# Substitutions in a nanobody directed at a Lysinibacillus DUF4258 protein

The target is a DUF4258 domain-containing protein from Lysinibacillus.

Target sequence: MFMKKQNKHMQSEWDKELEEIKKCVKQGNVLSSHILDRLEERGISIMDLVAAILQGEIVEGYDVAQYPNYRNPNMIRNLIGMDTQGRKLKIGVAIEFNGTQLIVRNLTTVFDVSSKVEYLVG

The site is a largely helical surface bordered by loops, and the binder is a 117-residue nanobody.

Starting sequence: QWQLVESGGGLVQAGGSLRLSCTASGFTVSDATNGWYRQTAGNEREWVAFILRNGTLLYADSVKGRFTISRDNAKNTVYLQMNSLKPEDTAVYYCAAQKRGTGKVSWGQGTPVTVSS

In silico complex, binder last:
Amino acid sequence: MFMKKQNKHMQSEWDKELEEIKKCVKQGNVLSSHILDRLEERGISIMDLVAAILQGEIVEGYDVAQYPNYRNPNMIRNLIGMDTQGRKLKIGVAIEFNGTQLIVRNLTTVFDVSSKVEYLVG
Amino acid sequence: QWQLVESGGGLVQAGGSLRLSCTASGFTVSDATNGWYRQTAGNEREWVAFILRNGTLLYADSVKGRFTISRDNAKNTVYLQMNSLKPEDTAVYYCAAQKRGTGKVSWGQGTPVTVSS
């Protein structure tokens, strides 16, 4: 079960997390290059990902223990944002906290919302 | 073959200005999303500014209000106007282009910018 944008308190926390995620993106290509190469083959570039994250918002989330059958127990946040080509991308981001510091571990999924095709394995 | 050639980098005093140019060959800049990245020694390349095909402009917070990205379709060239330069803007600047419908980004060779205090 994942938490949707239905709780005002939860959205406030997610908005803070999003600002930290954006800082990681602004600091260059901190996301996995392996995932980026696979996305490039499917027509999604690093510029598309950056644009979508910067223009996006978190719409769904899983904390640890809430993500059934997931073998890497990171917290997951799903963002939706517009990419450079006008597509809406839904991007899964694995995060963790080191104390109060948010760390972006990796991307888990990328959907083009209009196509419903999952482009990523996380 | 896509080629991007940067120019306009150099040494400038803090508070000064530079304009970087990125001239494209092998494709039309109006069919691409264009952007600038920069890289400091020992760090990952970071995005600076994008101009999307629809004209939308995106800037990193660290440069917003000081840098302006623009595109001259007739000259097939993308510019980065850098004003109020700070020593922390010192980096190698790379222009980047993504052609419509592809996941590939073409990169220029980079042009170094040094901002002295």
């Amino acid at each position: 079960m994942f938490m949707k944008k239905q709780n005002k308190h939860m959205q406030s926390e997610w908005d803070k997390e999003l600002e930290e995620i954006k800082k990681c993106v602004k600091q260059g290509n901190v996301l996995s290059s392996h995932i980026l190469d696979r996305l490039e083959e499917r027509g999604i570039s690093i510029m598309d990902l950056v644009a979508a994250i910067l223009q996006g918002e978190i719409v769904e989330g899983y904390d640890v223990a809430q993500y059934p059958n997931y073998r890497n127990p990171n917290m997951i946040r799903n963002l939706i944002g517009m990419d450079t080509q006008g597509r809406k991308l839904k991007i899964g981001v694995a995060i963790e906290f080191n104390g109060t510091q948010l760390i972006v571990r990796n991307l888990t999924t990328v959907f083009d919302v209009s196509s419903k095709v999952e482009y990523l394995v996380g | 073959q896509w080629q991007l050639v940067e120019s306009g980098g150099g040494l400038v005093q803090a508070g000064g200005s530079l304009r970087l140019s990125c001239t494209a060959s092998g494709f039309t800049v109006s069919d691409a999303t264009n952007g600038w990245y920069r890289q400091t020694a020992g760090n990952e390349r970071e995005w600076v500014a994008f101009i999307l095909r629809n004209g939308t402009l995106l800037y990193a917070d660290s440069v917003k209000g000081r840098f302006t990205i623009s595109r001259d379709n007739a000259k097939n060239t993308v510019y980065l106007q850098m004003n109020s330069l700070k020593p922390e803007d010192t980096a190698v600047y790379y222009c980047a282009a993504q052609k419509r419908g592809t996941g590939k980004v073409s990169w220029g060779q980079g042009t170094p910018v040094t901002v002295s205090s």

Residues are numbered sequentially along each chain, not by an antibody scheme. All structures and binding outcomes here come from prediction rather than measurement.

Initially, binder Trp47, Phe50 and Leu58 cover a helical patch that includes target Met47, Val50, Ala51 and Leu54. The binder's third complementarity-determining region (CDR3) meets target Ser45, Asp48, Thr84 and Gln85. Each variant alters the best binder so far, called the parent sequence, and is compared with it.

## 1. Gly103→Leu and Val105→Thr

The model's output for these CDR3 substitutions is severely impaired binding. In the parent sequence, Gly103 lightly brushes target Glu40 and Gly43 through Ser45, while Val105 rests on target Met47. The variant cannot be placed reliably. Leucine may crowd the target loop, or threonine may weaken a nonpolar contact, but the effects cannot be separated. Neither is kept.

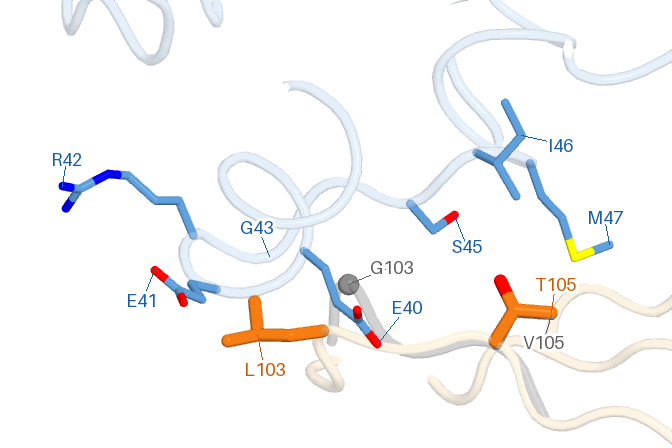
Gly103→Leu and Val105→Thr overlaid on the parent pose near target Glu40, Ser45 and Met47, with old side chains gray, new ones orange and target residues blue. The close-ups each come from a single predicted structure, whose polar contacts are dashed; the description keeps to bonds found in a majority of the models.

## 2. Val105→Glu

As a result of Val105→Glu, predicted affinity is gained. Glutamate preserves valine's contact with target Met47, adds packing against Ser45, and hydrogen-bonds to the backbone of Ile46 and Met47. These last residues begin a target helix, where exposed amide groups probably welcome a carboxylate.

Elsewhere, binder Tyr37 meets target Ile46, binder Arg53 bonds to the backbone of target Thr84, and binder Asp61 trades its salt bridge with target Lys26 for a backbone hydrogen bond. This variant becomes the parent sequence.

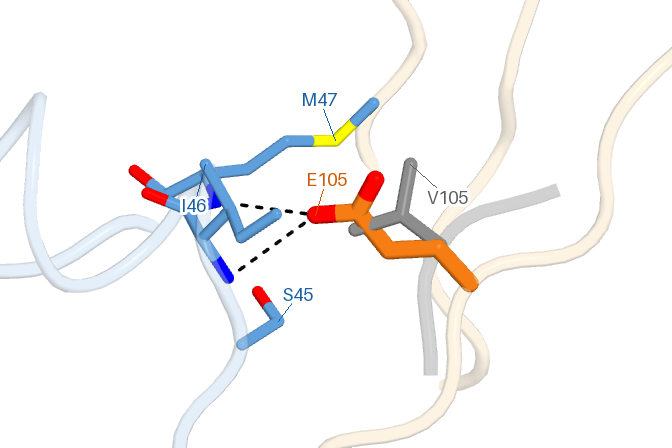
Val105→Glu beside target Ser45, Ile46 and Met47.

## 3. Arg53→Gln

In terms of modelled binding, this CDR2 substitution is neither a clear gain nor a clear loss. Arginine hydrogen-bonds to target Thr84, whereas glutamine only grazes it, and binder Leu58 gains contact with target Leu54. The arginine's bonds therefore seem dispensable, although the parent sequence retains Arg53.

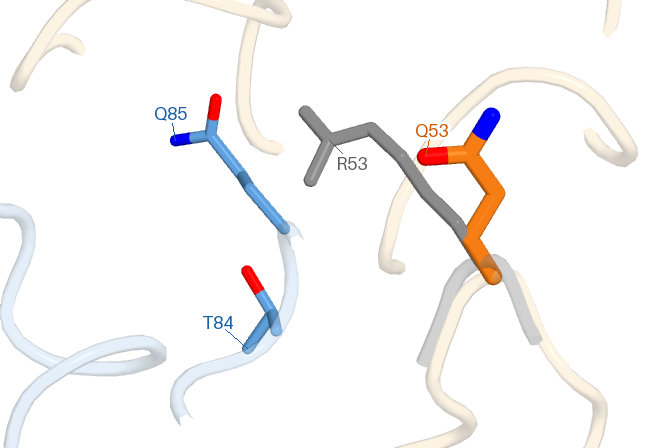
Arg53→Gln beside target Thr84 and Gln85.

## 4. Glu105→Asp

The computed binding outcome for Glu105→Asp, relative to the parent sequence, is a loss. Aspartate bonds to target Ser45 and touches Met47, but the backbone hydrogen bonds disappear, as does binder Tyr37's contact with target Ile46. With the same charge but one less methylene, it apparently cannot reach the helix amides. Glu105 stays.

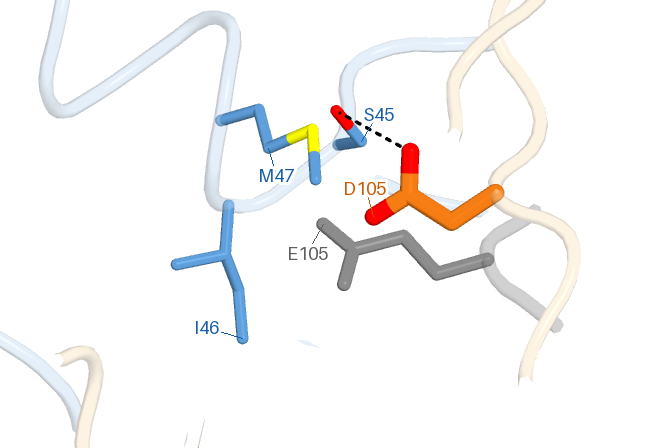
Glu105→Asp beside target Ser45, Ile46 and Met47.

## 5. Phe50→Val, Thr102→His and Gly103→Tyr

With these substitutions, the binder's predicted hold is far looser. In the parent sequence, Phe50 of CDR2 lies against target Met47 and Val50, and the Thr102 backbone bonds to target Gln85. No dependable complex emerges for the variant. Lost aromatic surface at binder position 50 and added bulk in CDR3 are both plausible causes. All three are discarded.

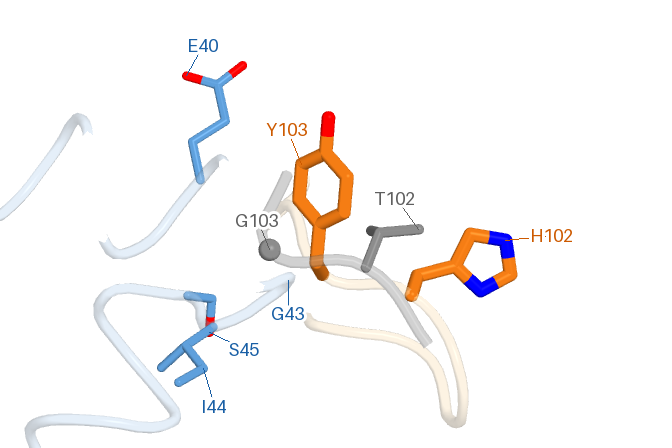
Gly103→Tyr and Thr102→His with target Glu40, Gly43, Ile44 and Ser45.

## 6. Phe50→Arg and Gly103→Ala

In this binder, the pair sharply reduces predicted binding. Arginine puts a charge where phenylalanine covered target Met47 and Val50, and alanine adds a methyl group near the target's Gly43 loop. The variant's position on the target is uncertain, and this comparison alone cannot assign the cause. The parent sequence stands.

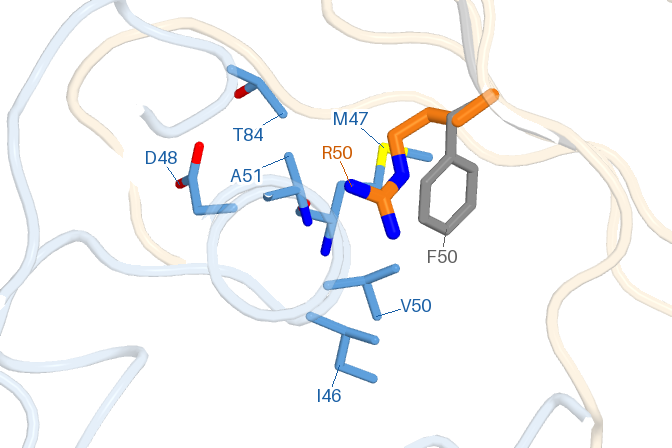
Phe50→Arg overlaid on the parent pose near target Met47, Asp48, Val50 and Thr84.

## 7. Glu105→Ile

For Glu105→Ile, the model reports impaired binding. Isoleucine still lies against target Ser45 and Met47, but its side chain cannot hydrogen-bond to the helix backbone. The contacts that binder Tyr37, Arg53 and Asp61 gained in variant 2 also revert. Packing alone seems not to replace glutamate's polar contacts, and Glu105 is retained.

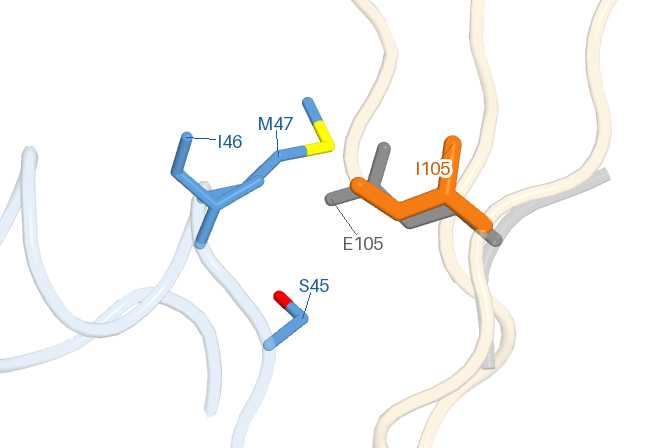
Glu105→Ile beside target Ser45, Ile46 and Met47.

## 8. Phe50→Arg

As a result of Phe50→Arg alone, much of the predicted affinity is lost. No credible binding arrangement remains, so this substitution is enough to account for variant 6, leaving the effect of Gly103→Ala unknown. The nonpolar side chains of target Met47 and Val50 probably cannot compensate for stripping water from a charged group. The binder keeps Phe50.

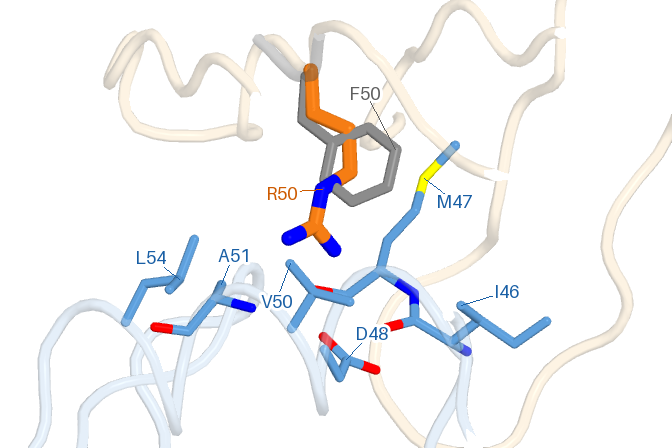
Phe50→Arg overlaid on the parent pose near target Met47, Val50, Ala51 and Leu54.

## 9. Thr33→Trp, Gly103→His and Lys104→Asn

In terms of expected binding, this combination is a large step backward. In the parent sequence, Thr33 of CDR1 sits against target Met47 and Thr84, and Lys104 of CDR3 against target Glu40. Rings at binder positions 33 and 103 may not fit, and asparagine removes a positive charge beside an acidic residue. Without a reliable variant structure, these remain conjectures. None is carried forward.

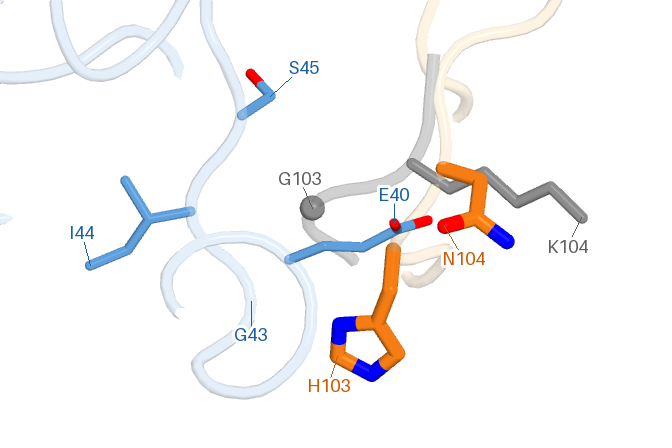
Gly103→His and Lys104→Asn overlaid on the parent pose near target Glu40, Gly43, Ile44 and Ser45.

## 10. Glu105→Met

Against the parent sequence, the predicted outcome for Glu105→Met is a heavy loss. Methionine is long but lacks the carboxylate that bonds to the backbone of target Ile46 and Met47, and the binder finds no well-defined position. The contacts do not explain why the loss exceeds that with isoleucine. Glu105 remains, its advantage apparently requiring both reach and polarity.

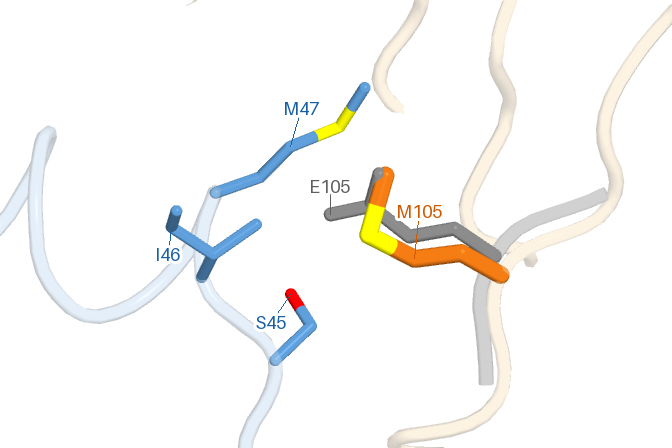
Glu105→Met with target Ser45, Ile46 and Met47.

## 11. Leu58→Phe and Gln98→Arg

These substitutions tighten the binder's modelled hold on the target. In CDR2, Leu58 contacts target Ala51, whereas the broader phenylalanine also covers Leu54 and Gln55. In CDR3, Gln98 hydrogen-bonds to target Ser45, Asp48 and Thr84. Arginine keeps the Ser45 bond, forms a salt bridge with target Asp48, bonds to the Gly43 backbone, and lies along Met47 and Gln85. Binder Glu105 also gains a bond to target Ser45.

The apparent costs are a like charge near target Arg87 and lost contacts from binder Leu52 and Thr102. Neither substitution can be credited alone, and both enter the parent sequence.

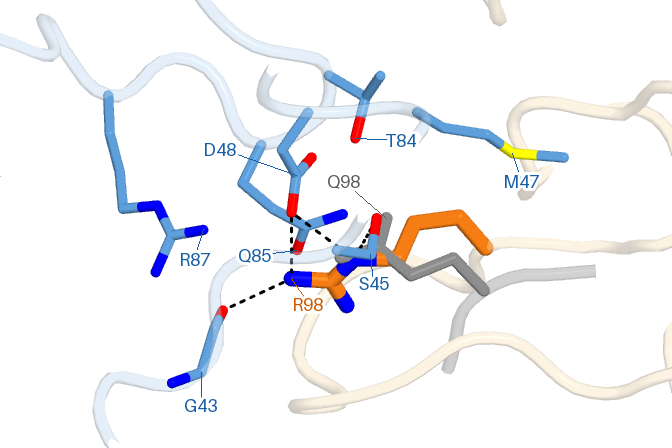
Gln98→Arg among target Gly43, Ser45, Met47, Asp48, Gln85 and Arg87.

## 12. Phe50→Ile

In this binder, Phe50→Ile greatly reduces computed binding. Isoleucine still touches target Met47 and Val50, and binder Tyr37 and Trp47 gain packing, although Glu105 loses its bond to the backbone of target Ile46. These modest changes do not explain so large an effect. A flat ring may fit the patch better than a smaller, branched side chain. Phe50 stays.

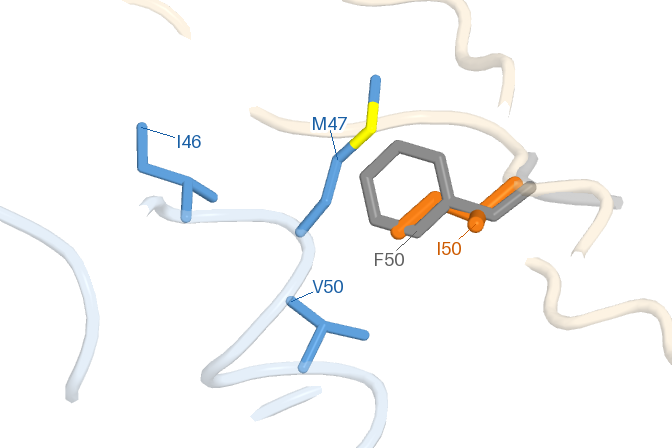
Phe50→Ile beside target Ile46, Met47 and Val50.

## 13. Thr33→Ile and Thr102→Tyr

The model's output for this pair is strongly impaired binding. In the parent sequence, Thr33 nestles against target Met47 and Thr84, while Thr102 now only skims target Gln85. Either larger side chain might disturb the fit, but there is no trustworthy complex to inspect. Both threonines are retained.

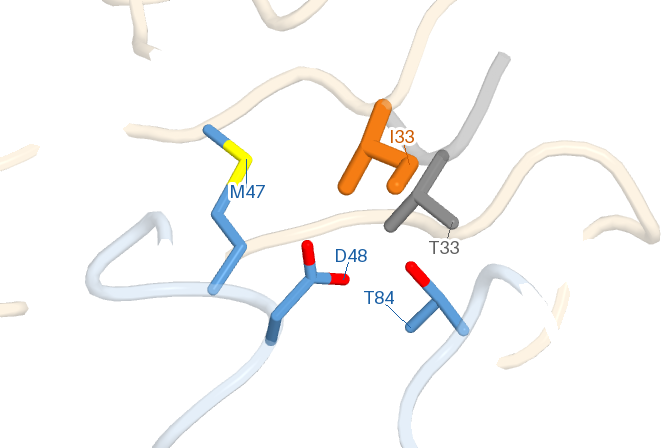
Thr33→Ile with target Met47, Asp48 and Thr84.

## 14. Phe58→Tyr, Arg98→Asp and Glu105→Val

As a result of these substitutions, predicted affinity falls steeply. Binder Tyr58 keeps contact with target Leu54 but loses Ala51 and Gln55. Binder Asp98 still bonds to target Ser45, but replaces the salt bridge with a negative charge beside target Asp48. Binder Val105 gives up the helix backbone bonds and scarcely reaches target Ser45. Each change could contribute, and none is kept.

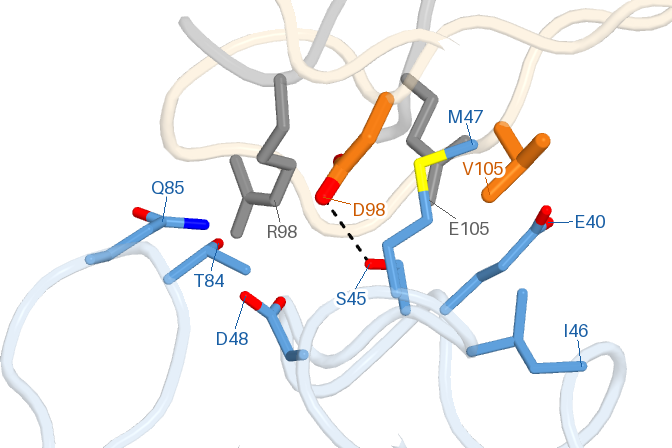
Arg98→Asp and Glu105→Val near target Ser45, Ile46, Met47 and Asp48.

## 15. Thr56→Lys, Lys99→Arg and Arg100→Leu

In terms of predicted binding, this set is an improvement over the parent sequence. Position 56 in CDR2 remains at the fringe of target Gln55, and position 99 in CDR3 keeps its backbone bond to target Gln85. Leu100 settles against that glutamine, which Arg100 hardly reached, and binder framework residue Glu44 gains contact with target Ser33. The added packing may explain the gain, though no substitution is isolated. All three are carried forward.

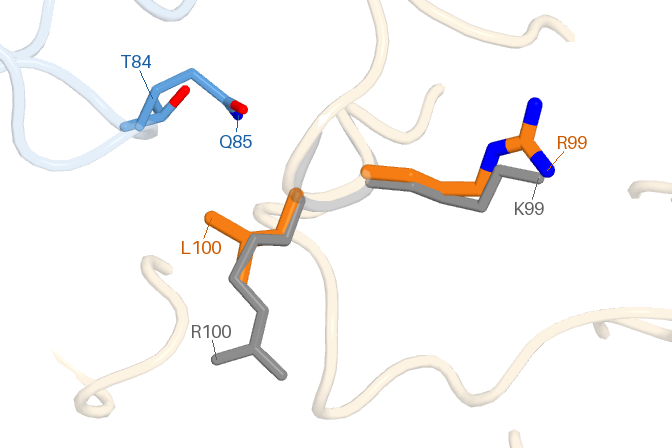
Lys99→Arg and Arg100→Leu beside target Thr84 and Gln85.

## 16. Gly101→Asn

Compared with the parent sequence, the computed outcome for Gly101→Asn is essentially a wash. This CDR3 position bonds to target Gln85 through its backbone in both designs, so the new side chain appears to add little. Gly101 is retained.

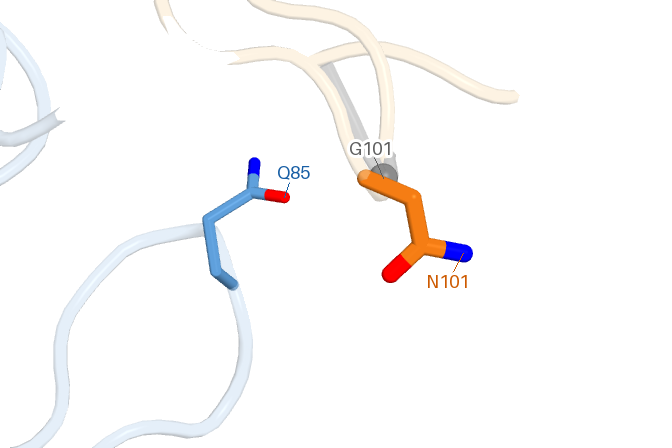
Gly101→Asn beside target Gln85.

## The resulting design and what the target favors

The best design is variant 15, which is predicted to bind far better than the starting nanobody. It carries Thr56→Lys, Leu58→Phe, Gln98→Arg, Lys99→Arg, Arg100→Leu and Val105→Glu.

Final sequence: QWQLVESGGGLVQAGGSLRLSCTASGFTVSDATNGWYRQTAGNEREWVAFILRNGKLFYADSVKGRFTISRDNAKNTVYLQMNSLKPEDTAVYYCAARRLGTGKESWGQGTPVTVSS

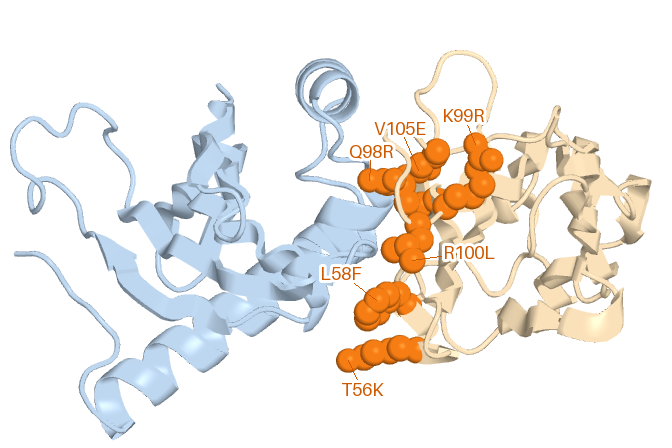
The final complex, with the target pale blue, the binder pale orange and side chains that differ from the start as orange spheres.

The predictions favor an aromatic surface over the target's nonpolar helical patch. Binder Trp47 covers target Val50 and Leu54, binder Phe50 covers target Met47 and Val50, and binder Tyr37 and Phe58 extend the coverage. Beside this patch, they favor glutamate at binder position 105, long and polar enough to bond to the backbone of target Ile46 and Met47. Phe50 and Glu105 have the firmest support, since each is tested by single substitutions.

Combined substitutions also point to arginine at binder position 98, opposite target Asp48, and leucine at 100, against target Gln85. Binder positions 99 and 101 engage Gln85 through their backbones, and positions 53 and 101 tolerate the polar replacements tried.

The predictions disfavor arginine or a smaller branched residue at binder position 50, and a shorter or nonpolar side chain at 105. Less certainly, because these changes never occur alone, they argue against an acidic residue at 98 and added bulk at 33, 102 and 103.